# Mutating an antibody Fv against an Acidobacteriota acylphosphatase

The starting design was an antibody Fv modelled against the helical face of an acylphosphatase from Acidobacteriota.

Target sequence: MHVSRRYVISGRVQGVGFRYFTQDAAVREDVCGWVRNMADGRVEVEAEGETEAVQRFEIRVRCGPPGARVDGVETTDRGVGVVSDPTPAPRRRNTGFAIR

Starting design: VH: QVQLVQSGGEVKKPGASVKVSCKASGYTFTKHLISWVRQAPGQGLEWMGWILPSSGLANYEQKFQGRVTMTTDTSTGTAYMELRSLTSDDTAVYYCARNSPDMPNDDYEMPMDVWGQGTTVTVSS VL: DIQLTQSPDSLAVSLGERATINCKSSQSLYSLYYKKNDLAWYQQKPGQPPKLLIYWASIRASGVPDRFSGSGSGTDFTLTISSLQAEDVAVYYCQQYYKGPITFGGGTKVDIK

In silico complex, binder last:
Amino acid sequence: MHVSRRYVISGRVQGVGFRYFTQDAAVREDVCGWVRNMADGRVEVEAEGETEAVQRFEIRVRCGPPGARVDGVETTDRGVGVVSDPTPAPRRRNTGFAIR
Amino acid sequence: QVQLVQSGGEVKKPGASVKVSCKASGYTFTKHLISWVRQAPGQGLEWMGWILPSSGLANYEQKFQGRVTMTTDTSTGTAYMELRSLTSDDTAVYYCARNSPDMPNDDYEMPMDVWGQGTTVTVSS
Amino acid sequence: DIQLTQSPDSLAVSLGERATINCKSSQSLYSLYYKKNDLAWYQQKPGQPPKLLIYWASIRASGVPDRFSGSGSGTDFTLTISSLQAEDVAVYYCQQYYKGPITFGGGTKVDIK
């Protein structure tokens, strides 16, 4: 089963290596998507992959890297087969996980 | 001192369920994953799954999916593993273990640094 | 799933001699974030739970004697006991924590010759 989810993570999550930690977690689990810092101090993640892989990825993100404090995670289920951009920008061909 | 203390051994009939408890002390229970690992007599170690107490989210190894439920009670610092529809193949020692040591620069998902004493579950007719 | 293959299945070593145990992973265990290999070694004596010896392939856990060392990277890893003691008679397991599901090697039984 293929799922897509969006996470908004609050706490002490910026300036602690959170985005690189998240990218590493995605690479390990073969999860595609992206992570970015939000202007309000939160971190936003979009993740897509096999259901079990996304679940393992989510657990890592909820734990966070050393030095982070994850106070909350808002989760939005984006469903199955997320509609991709019909005119893909010059992106990596192997659908990786980007830091934005 | 970090410690995991498990409930006592059990004898079960095929088709029954077993629920093993694991009481944690000496650390911040919600900061660490708890894994459950079993070992059949004379066999190697078999990871069953883990749970993050802060969220209640769990992942299970495929062969246990549908038969196992892992839960926690954060007010008592206790983890639970329930295995249903037991067969003689489920006879084993069941361990709980804390993932990731409490070290500043370590990967959150470090290996299991503290183990419970084990709970023997025997399934026989 | 990541498979770990240990070799040998068992070995007998004279007291004071070197014991060498190998673990081979079906894929790389290298963490991009930590720049280390997510491979651990455990010791299990009869009737006891496993005890963590080595993590990140080469770092001794607290309280582990200097005679235990880990080495290797990527897919090939080694546990070495430089001078075998009587209390080292046990089964040794490698374990990867790079990717779920968590997996163990099949174990290597170490006995005194």

All structures and outcomes here came from structure prediction, and none has been tested experimentally. Numbering runs sequentially along each chain. Antibody residues are marked heavy or light, and the others belong to the target.

The heavy chain covered one target helix, with heavy Leu33, Leu52 and Leu57 gathered around target Ile59, Arg62 and Cys63. From CDR-H3, heavy Tyr108 leaned on Cys63 and heavy Glu109 formed a salt bridge with Arg60. The light chain covered the other helix, where light Tyr33 lay against target Tyr20, Phe21 and Asp24. Light Asp38 paired with target Arg28, light Lys99 paired with Asp30, and the CDR-L3 backbone hydrogen-bonded to Arg28, Glu29 and Arg60.

## Heavy D106P/Y108D

Heavy D106P/Y108D made the modelled interaction much weaker than in the starting design. In CDR-H3, heavy Asp106 had only grazed target Pro66, while heavy Tyr108 had rested on Cys63. The variant could not be placed reliably, so there were no new contacts to read. Proline restricts a loop's backbone and aspartate replaces a broad ring with a small charge, so either could have been responsible.

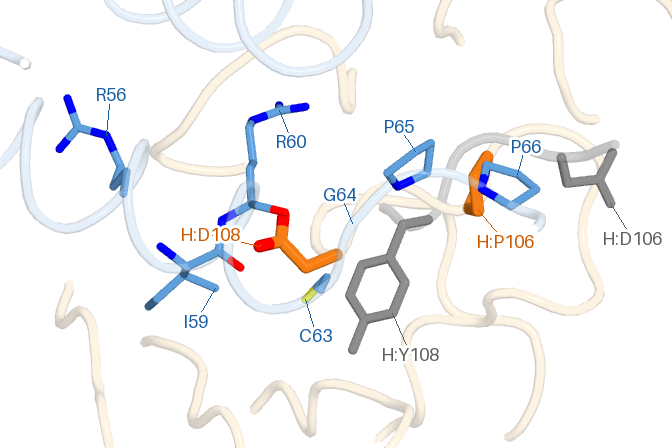
Heavy D106P/Y108D laid onto the earlier pose near target Arg60, Cys63 and Pro66, with old side chains in gray, new ones in orange and target residues in blue. Dashes in these pictures mark polar contacts in a single prediction; a bond that most other predictions lack is treated as absent in the text.

## Heavy E109D/light Y33E

The combination heavy E109D/light Y33E was computed to be strongly unfavorable. Heavy Glu109 had reached target Arg60, and light Tyr33 had covered Tyr20, Phe21 and Asp24. No dependable pose emerged. Aspartate keeps the charge of glutamate but has less reach, while glutamate at light 33 would trade aromatic contact for a negative charge near target Asp24. Both were plausible costs, and this variant did not separate them.

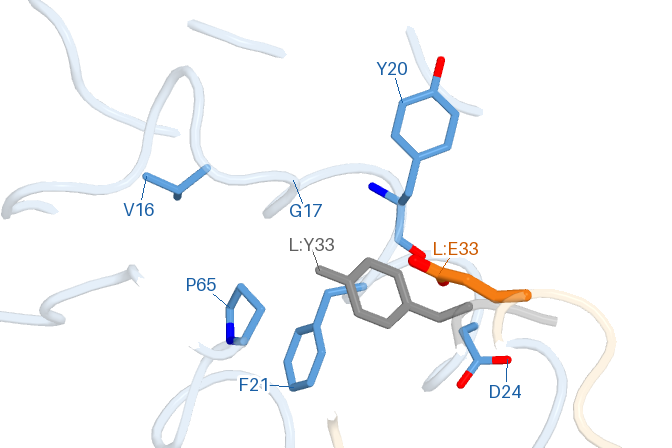
Light Y33E beside target Tyr20, Phe21, Asp24 and Pro65.

## Heavy L52F/light Y98G

With heavy L52F/light Y98G, the modelled interaction weakened sharply. Heavy Leu52 in CDR-H2 had fitted against target Arg62 and Cys63. Light Tyr98 in CDR-L3 had lain against Arg28 and made backbone hydrogen bonds to Arg28 and Arg60. The variant's placement was uncertain. Phenylalanine may have crowded the leucine's space, or glycine may have loosened CDR-L3. Glycine can still make backbone bonds, but its flexibility makes their geometry harder to hold.

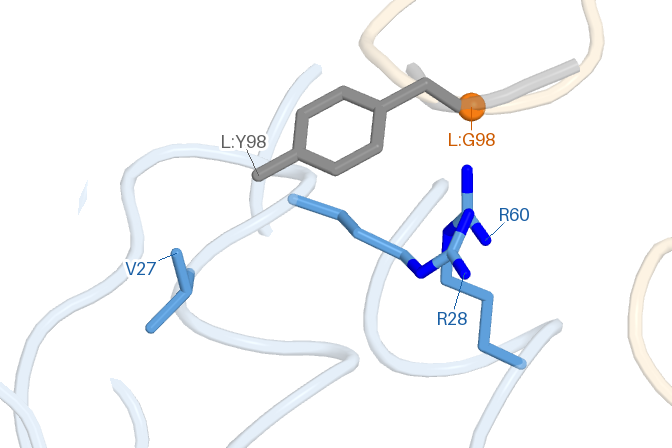
Light Y98G with target Val27, Arg28 and Arg60.

## Heavy E109W/light Y98E

Heavy E109W/light Y98E also came out as strongly unfavorable in the computation. Both original residues had engaged target Arg60, heavy Glu109 through its charge and light Tyr98 through its backbone. Tryptophan cannot form that salt bridge, and although glutamate at light 98 might seem suited to the nearby arginines, it gave up the tyrosine ring. Without a trustworthy pose, the loss could not be assigned to either mutation.

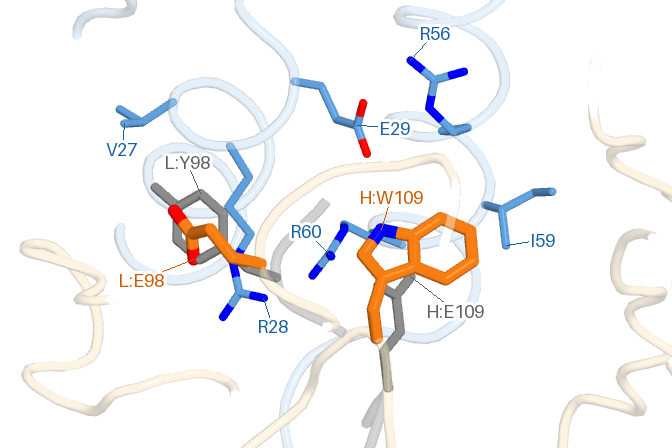
Heavy E109W/light Y98E laid onto the earlier pose, with target Arg28, Glu29, Arg56 and Arg60.

## Light Y34F/G100L

Light Y34F/G100L produced a far weaker modelled interaction. Light Tyr34 had contacted target Pro66, and the backbone of light Gly100 had hydrogen-bonded to Glu29. The model found no convincing arrangement for the variant. Phenylalanine removes only a hydroxyl, whereas leucine adds bulk and limits the backbone angles that glycine allows. That made G100L the likelier cause on chemical grounds, though it was not tested alone.

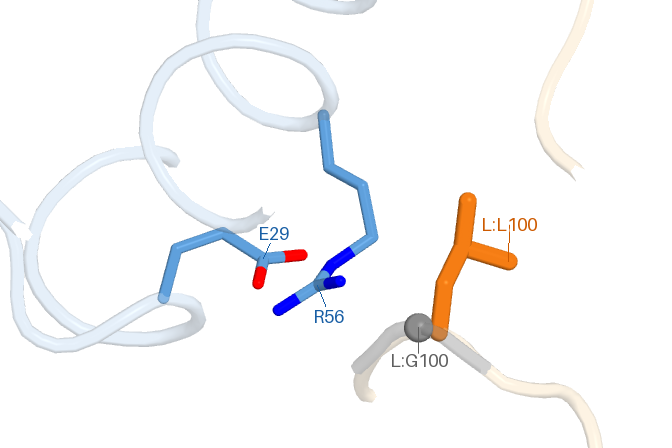
Light G100L near target Glu29 and Arg56.

## Heavy Y108D

On its own, heavy Y108D was computed to be highly unfavorable. Heavy Tyr108 had sat against target Cys63, and with aspartate the complex no longer settled into a reliable pose. This mutation was therefore enough to cause a large loss without D106P. A short carboxylate, which is costly to strip of water, probably made a poor substitute for a ring on this fairly nonpolar spot.

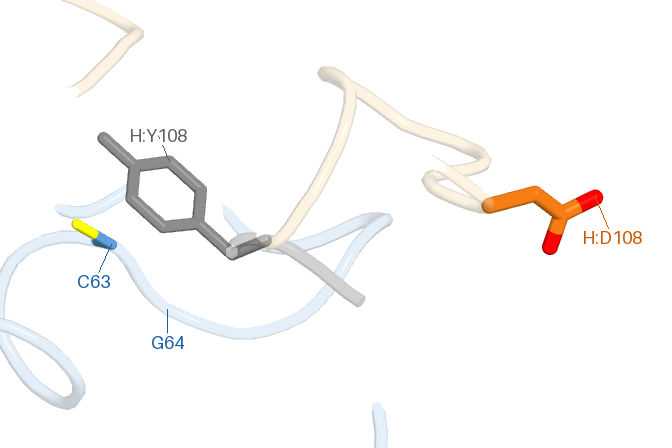
Heavy Y108D laid onto the earlier pose beside target Cys63 and Gly64.

## Light Y33R

The modelled interaction became much weaker with light Y33R. The tyrosine had rested against target Tyr20, Phe21 and Asp24, with a backbone hydrogen bond to Asp24. Arginine could in principle pair with that aspartate or stack on the rings, yet no credible pose appeared. Taken with the earlier variant containing Y33E, this suggested that the patch suited a flat ring better than a flexible charged chain.

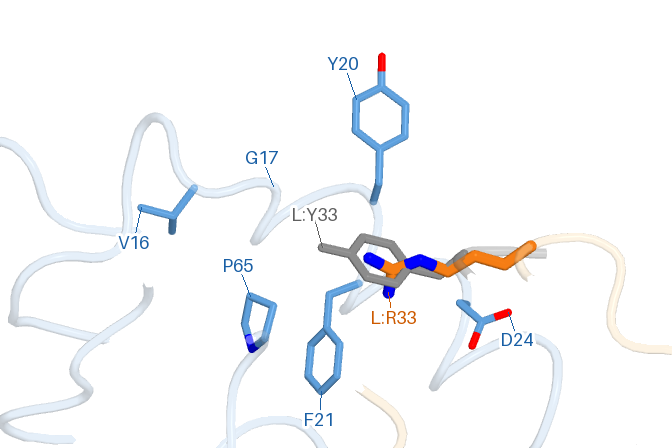
Light Y33R among target Tyr20, Phe21, Asp24 and Pro65.

## Heavy D106G/light L32R

Heavy D106G/light L32R made the modelled interaction stronger and became the best design so far. Heavy Gly106 only brushed target Pro66, as the aspartate had. Light Leu32 in CDR-L1 had made a backbone hydrogen bond to target Asp24, but light Arg32 had no persistent contact, and light Tyr33 also lost its backbone bond to Asp24.

These contacts did not explain the gain. A more positive binder might have suited the region around target Asp24, but that was only an inference. Both mutations were carried forward.

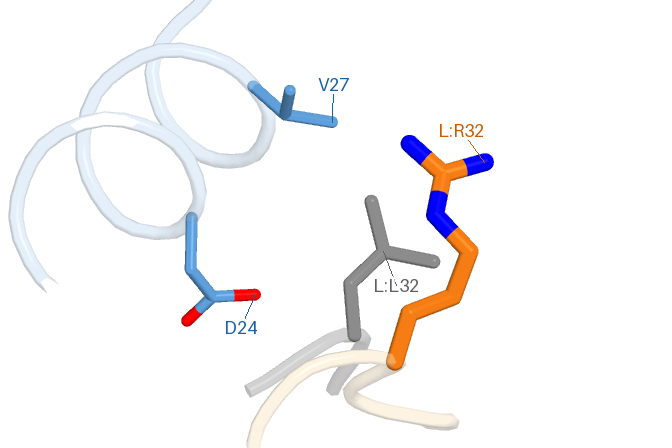
Light L32R near target Asp24 and Val27.

## Light D38E

Compared with the new best design so far, light D38E was computed to be unfavorable. Light Glu38 kept the salt bridge that the aspartate had made with target Arg28, but light Ser31 lost a hydrogen bond it had been making to Asp24. The extra methylene may have nudged CDR-L1 out of position, so matching the charge was apparently not enough. Light Asp38 stayed.

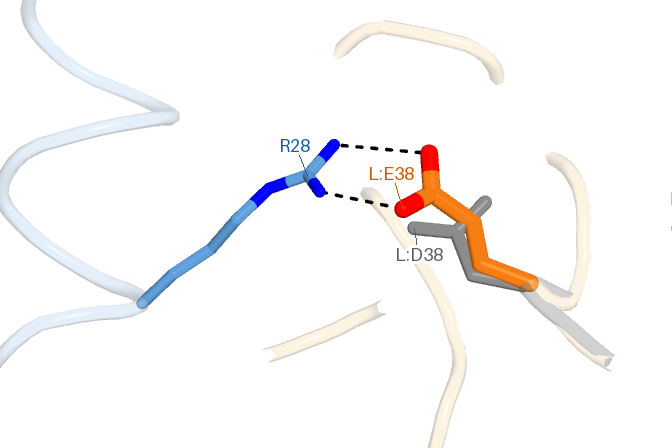
Light D38E beside target Arg28.

## Heavy Y108W

Heavy Y108W left the modelled interaction about the same. In the best design so far, heavy Tyr108 lay against target Phe21. The tryptophan instead contacted Cys63 and Gly64 and hydrogen-bonded to the Gly64 backbone. Heavy Asp107 also gained a salt bridge with target Arg28, and heavy Glu109 gained close contact with Arg60. The position evidently tolerated another aromatic ring, but the added contacts brought no net gain, and tyrosine was retained.

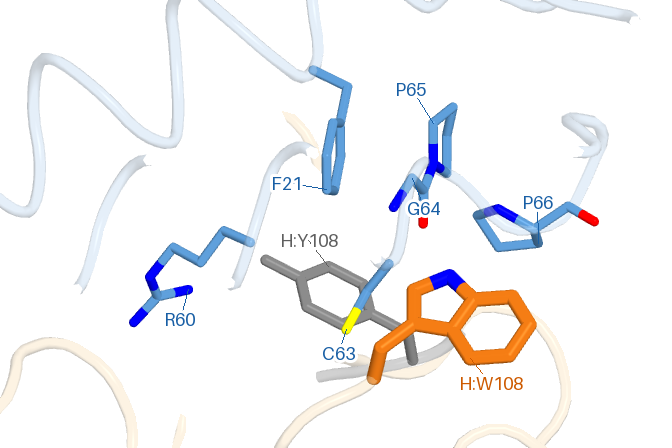
Heavy Y108W with target Phe21, Arg60, Cys63 and Gly64.

## Heavy G106D/P111I

The modelled interaction got weaker with heavy G106D/P111I, which was not kept. The restored heavy Asp106 sat against target Pro66 more closely than glycine had, while heavy 111 made no lasting target contact as either proline or isoleucine. Elsewhere, heavy Asn59 gained a hydrogen bond to target Gln55 and heavy Leu57 lost contact with Arg62. The returning negative charge or the loss of a loop-shaping proline could have accounted for the decline.

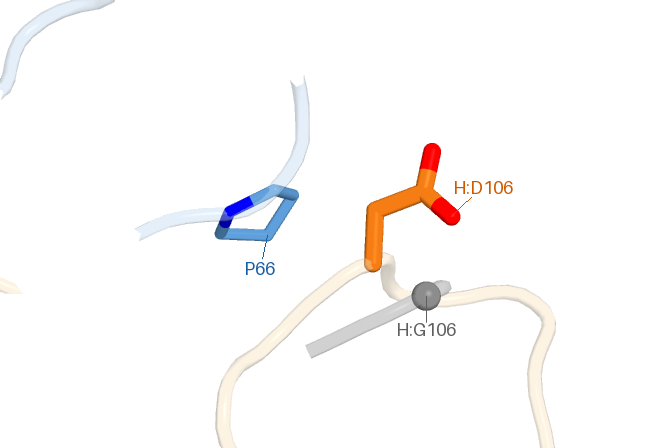
Heavy G106D next to target Pro66.

## Heavy Y108D with D106G/light L32R in place

Added to the best design so far, heavy Y108D again weakened the modelled interaction greatly. This time the tyrosine had been touching target Phe21, and the aspartate variant once more lacked a well-defined pose. Seeing the same result in two backgrounds supported the idea that this position needed a ring's broad surface.

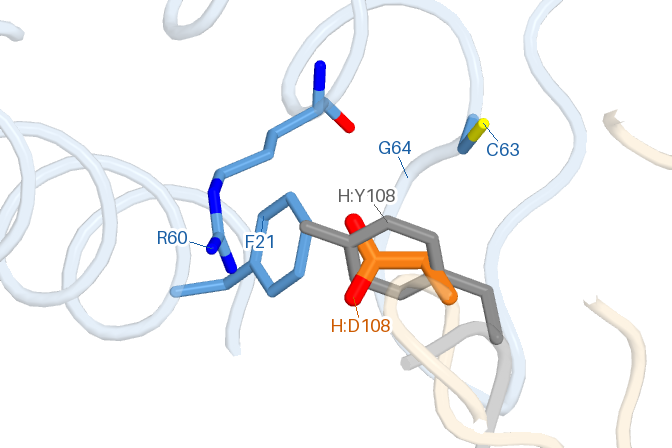
Heavy Y108D with target Phe21, Arg60, Cys63 and Gly64.

## Heavy A58T/light G100L

Heavy A58T/light G100L was computed to be very unfavorable. Both positions had worked through backbone hydrogen bonds, heavy Ala58 in CDR-H2 to target Gln55 and light Gly100 to Glu29. The variant could not be positioned with any certainty. G100L had now appeared in two large losses with different partners, which strengthened the suspicion against it, although branched threonine might also have disturbed CDR-H2.

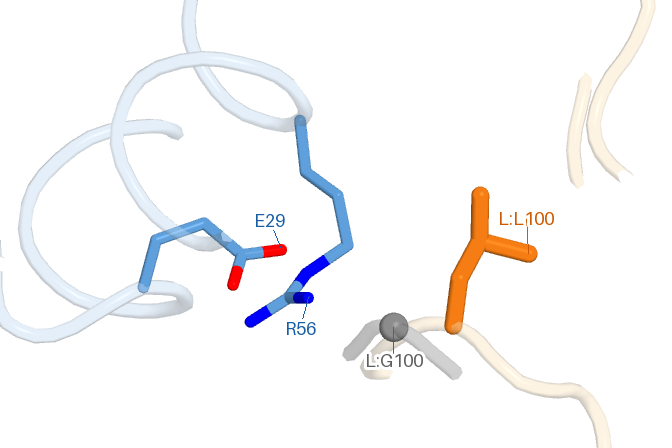
Light G100L shown with target Glu29 and Arg56.

## Light Y33F

Light Y33F strengthened the modelled interaction and was carried forward into the best design so far. Just before this mutation, light Tyr33 had contacted target Tyr20 and Asp24. Phenylalanine kept those contacts and also reached Phe21 and Pro65. Removing the hydroxyl probably let the ring settle further into this largely nonpolar patch without burying a polar group. That reading also fitted the poor results with glutamate and arginine here.

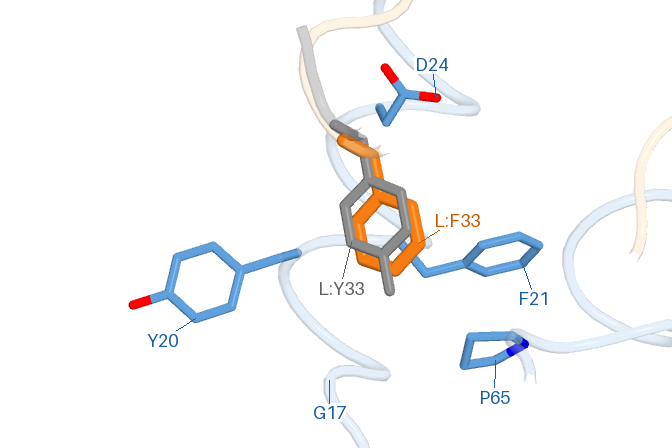
Light Y33F against target Tyr20, Phe21, Asp24 and Pro65.

## Heavy Y108D/light R32P

A large drop in the modelled interaction followed heavy Y108D/light R32P. In the Phe33 background, heavy Tyr108 had only skimmed target Gly64, and light Arg32 had made a backbone hydrogen bond to Asp24. In the variant, heavy Asp108 contacted Cys63, while light Pro32 was left with marginal contact to Asp24.

Proline has no backbone NH to donate, which may explain the missing bond, but Y108D had already been damaging alone. Since the tyrosine made so little contact here, it may also have helped by supporting the shape of CDR-H3.

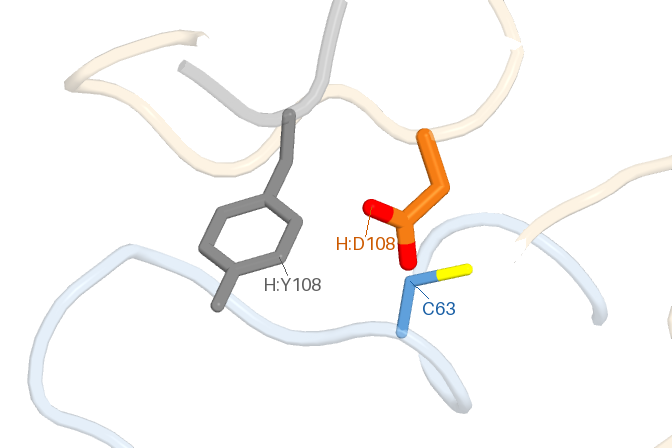
Heavy Y108D near target Cys63, with the old binder laid onto the new pose.

## Heavy G106V/light Y97R

With heavy G106V/light Y97R, the modelled interaction became much stronger, and both mutations were kept. Heavy Val106 stayed at the fringe of target Pro66, as glycine had. Light Tyr97 in CDR-L3 had been only loosely in touch with Arg28 and Arg60, whereas light Arg97 hydrogen-bonded to both through its backbone. Light Ser31 lost a hydrogen bond to Arg28.

Because the new bonds came from the backbone, they pointed to a better-seated loop more than to charge pairing. Valine may also have stiffened CDR-H3, and neither mutation could be credited alone.

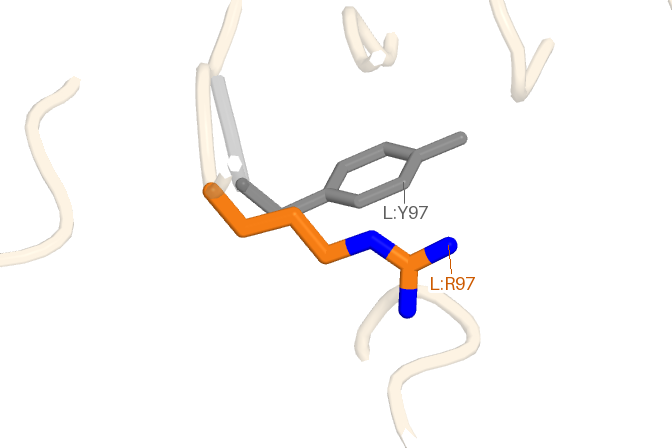
Light Y97R, with no target residue near enough to be drawn.

## The final design

The best design overall carried heavy D106V and light L32R/Y33F/Y97R relative to the start. Its modelled interaction was far stronger, and its interface was predicted with confidence.

Final design: VH: QVQLVQSGGEVKKPGASVKVSCKASGYTFTKHLISWVRQAPGQGLEWMGWILPSSGLANYEQKFQGRVTMTTDTSTGTAYMELRSLTSDDTAVYYCARNSPDMPNVDYEMPMDVWGQGTTVTVSS VL: DIQLTQSPDSLAVSLGERATINCKSSQSLYSRFYKKNDLAWYQQKPGQPPKLLIYWASIRASGVPDRFSGSGSGTDFTLTISSLQAEDVAVYYCQQRYKGPITFGGGTKVDIK

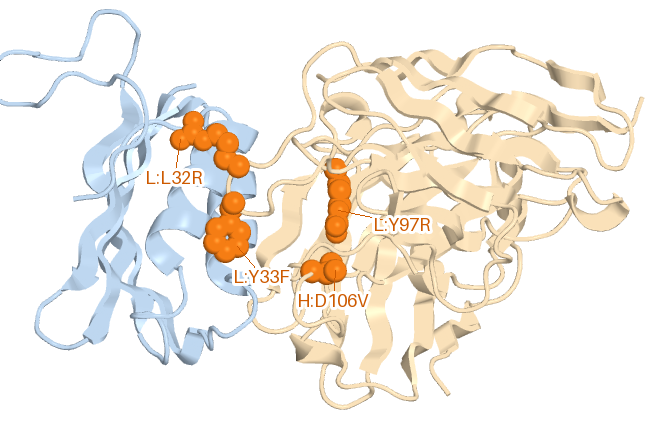
The whole final complex, with the target in pale blue, the binder in pale orange and the side chains that differ from the start as orange spheres.

## What this target wants from a binder

The predictions favored an aromatic ring at light 33, preferably phenylalanine, against target Tyr20, Phe21 and Pro65. They also favored tyrosine or tryptophan at heavy 108, near Cys63. Heavy Leu33, Trp50, Leu52 and Leu57 supplied nonpolar cover around target Ile59, Arg62 and Cys63, though none was tested individually.

Target Arg28 and Arg60 formed the polar center. The favored design met Arg28 with a short aspartate at light 38 and both arginines with heavy Glu109, while light Lys99 paired with target Asp30. Backbone hydrogen bonds from light Arg97, Tyr98 and Gly100 held CDR-L3 against the same region. Arginine at light 32 and 97 and valine at heavy 106 belonged to favorable pairs, so their separate contributions remained unknown.

The predictions argued most clearly against aspartate at heavy 108, arginine at light 33 and lengthening light Asp38. On evidence from paired mutations only, they also discouraged glutamate at light 33, leucine at light 100, proline at light 32, and replacing light Tyr98 or heavy Glu109.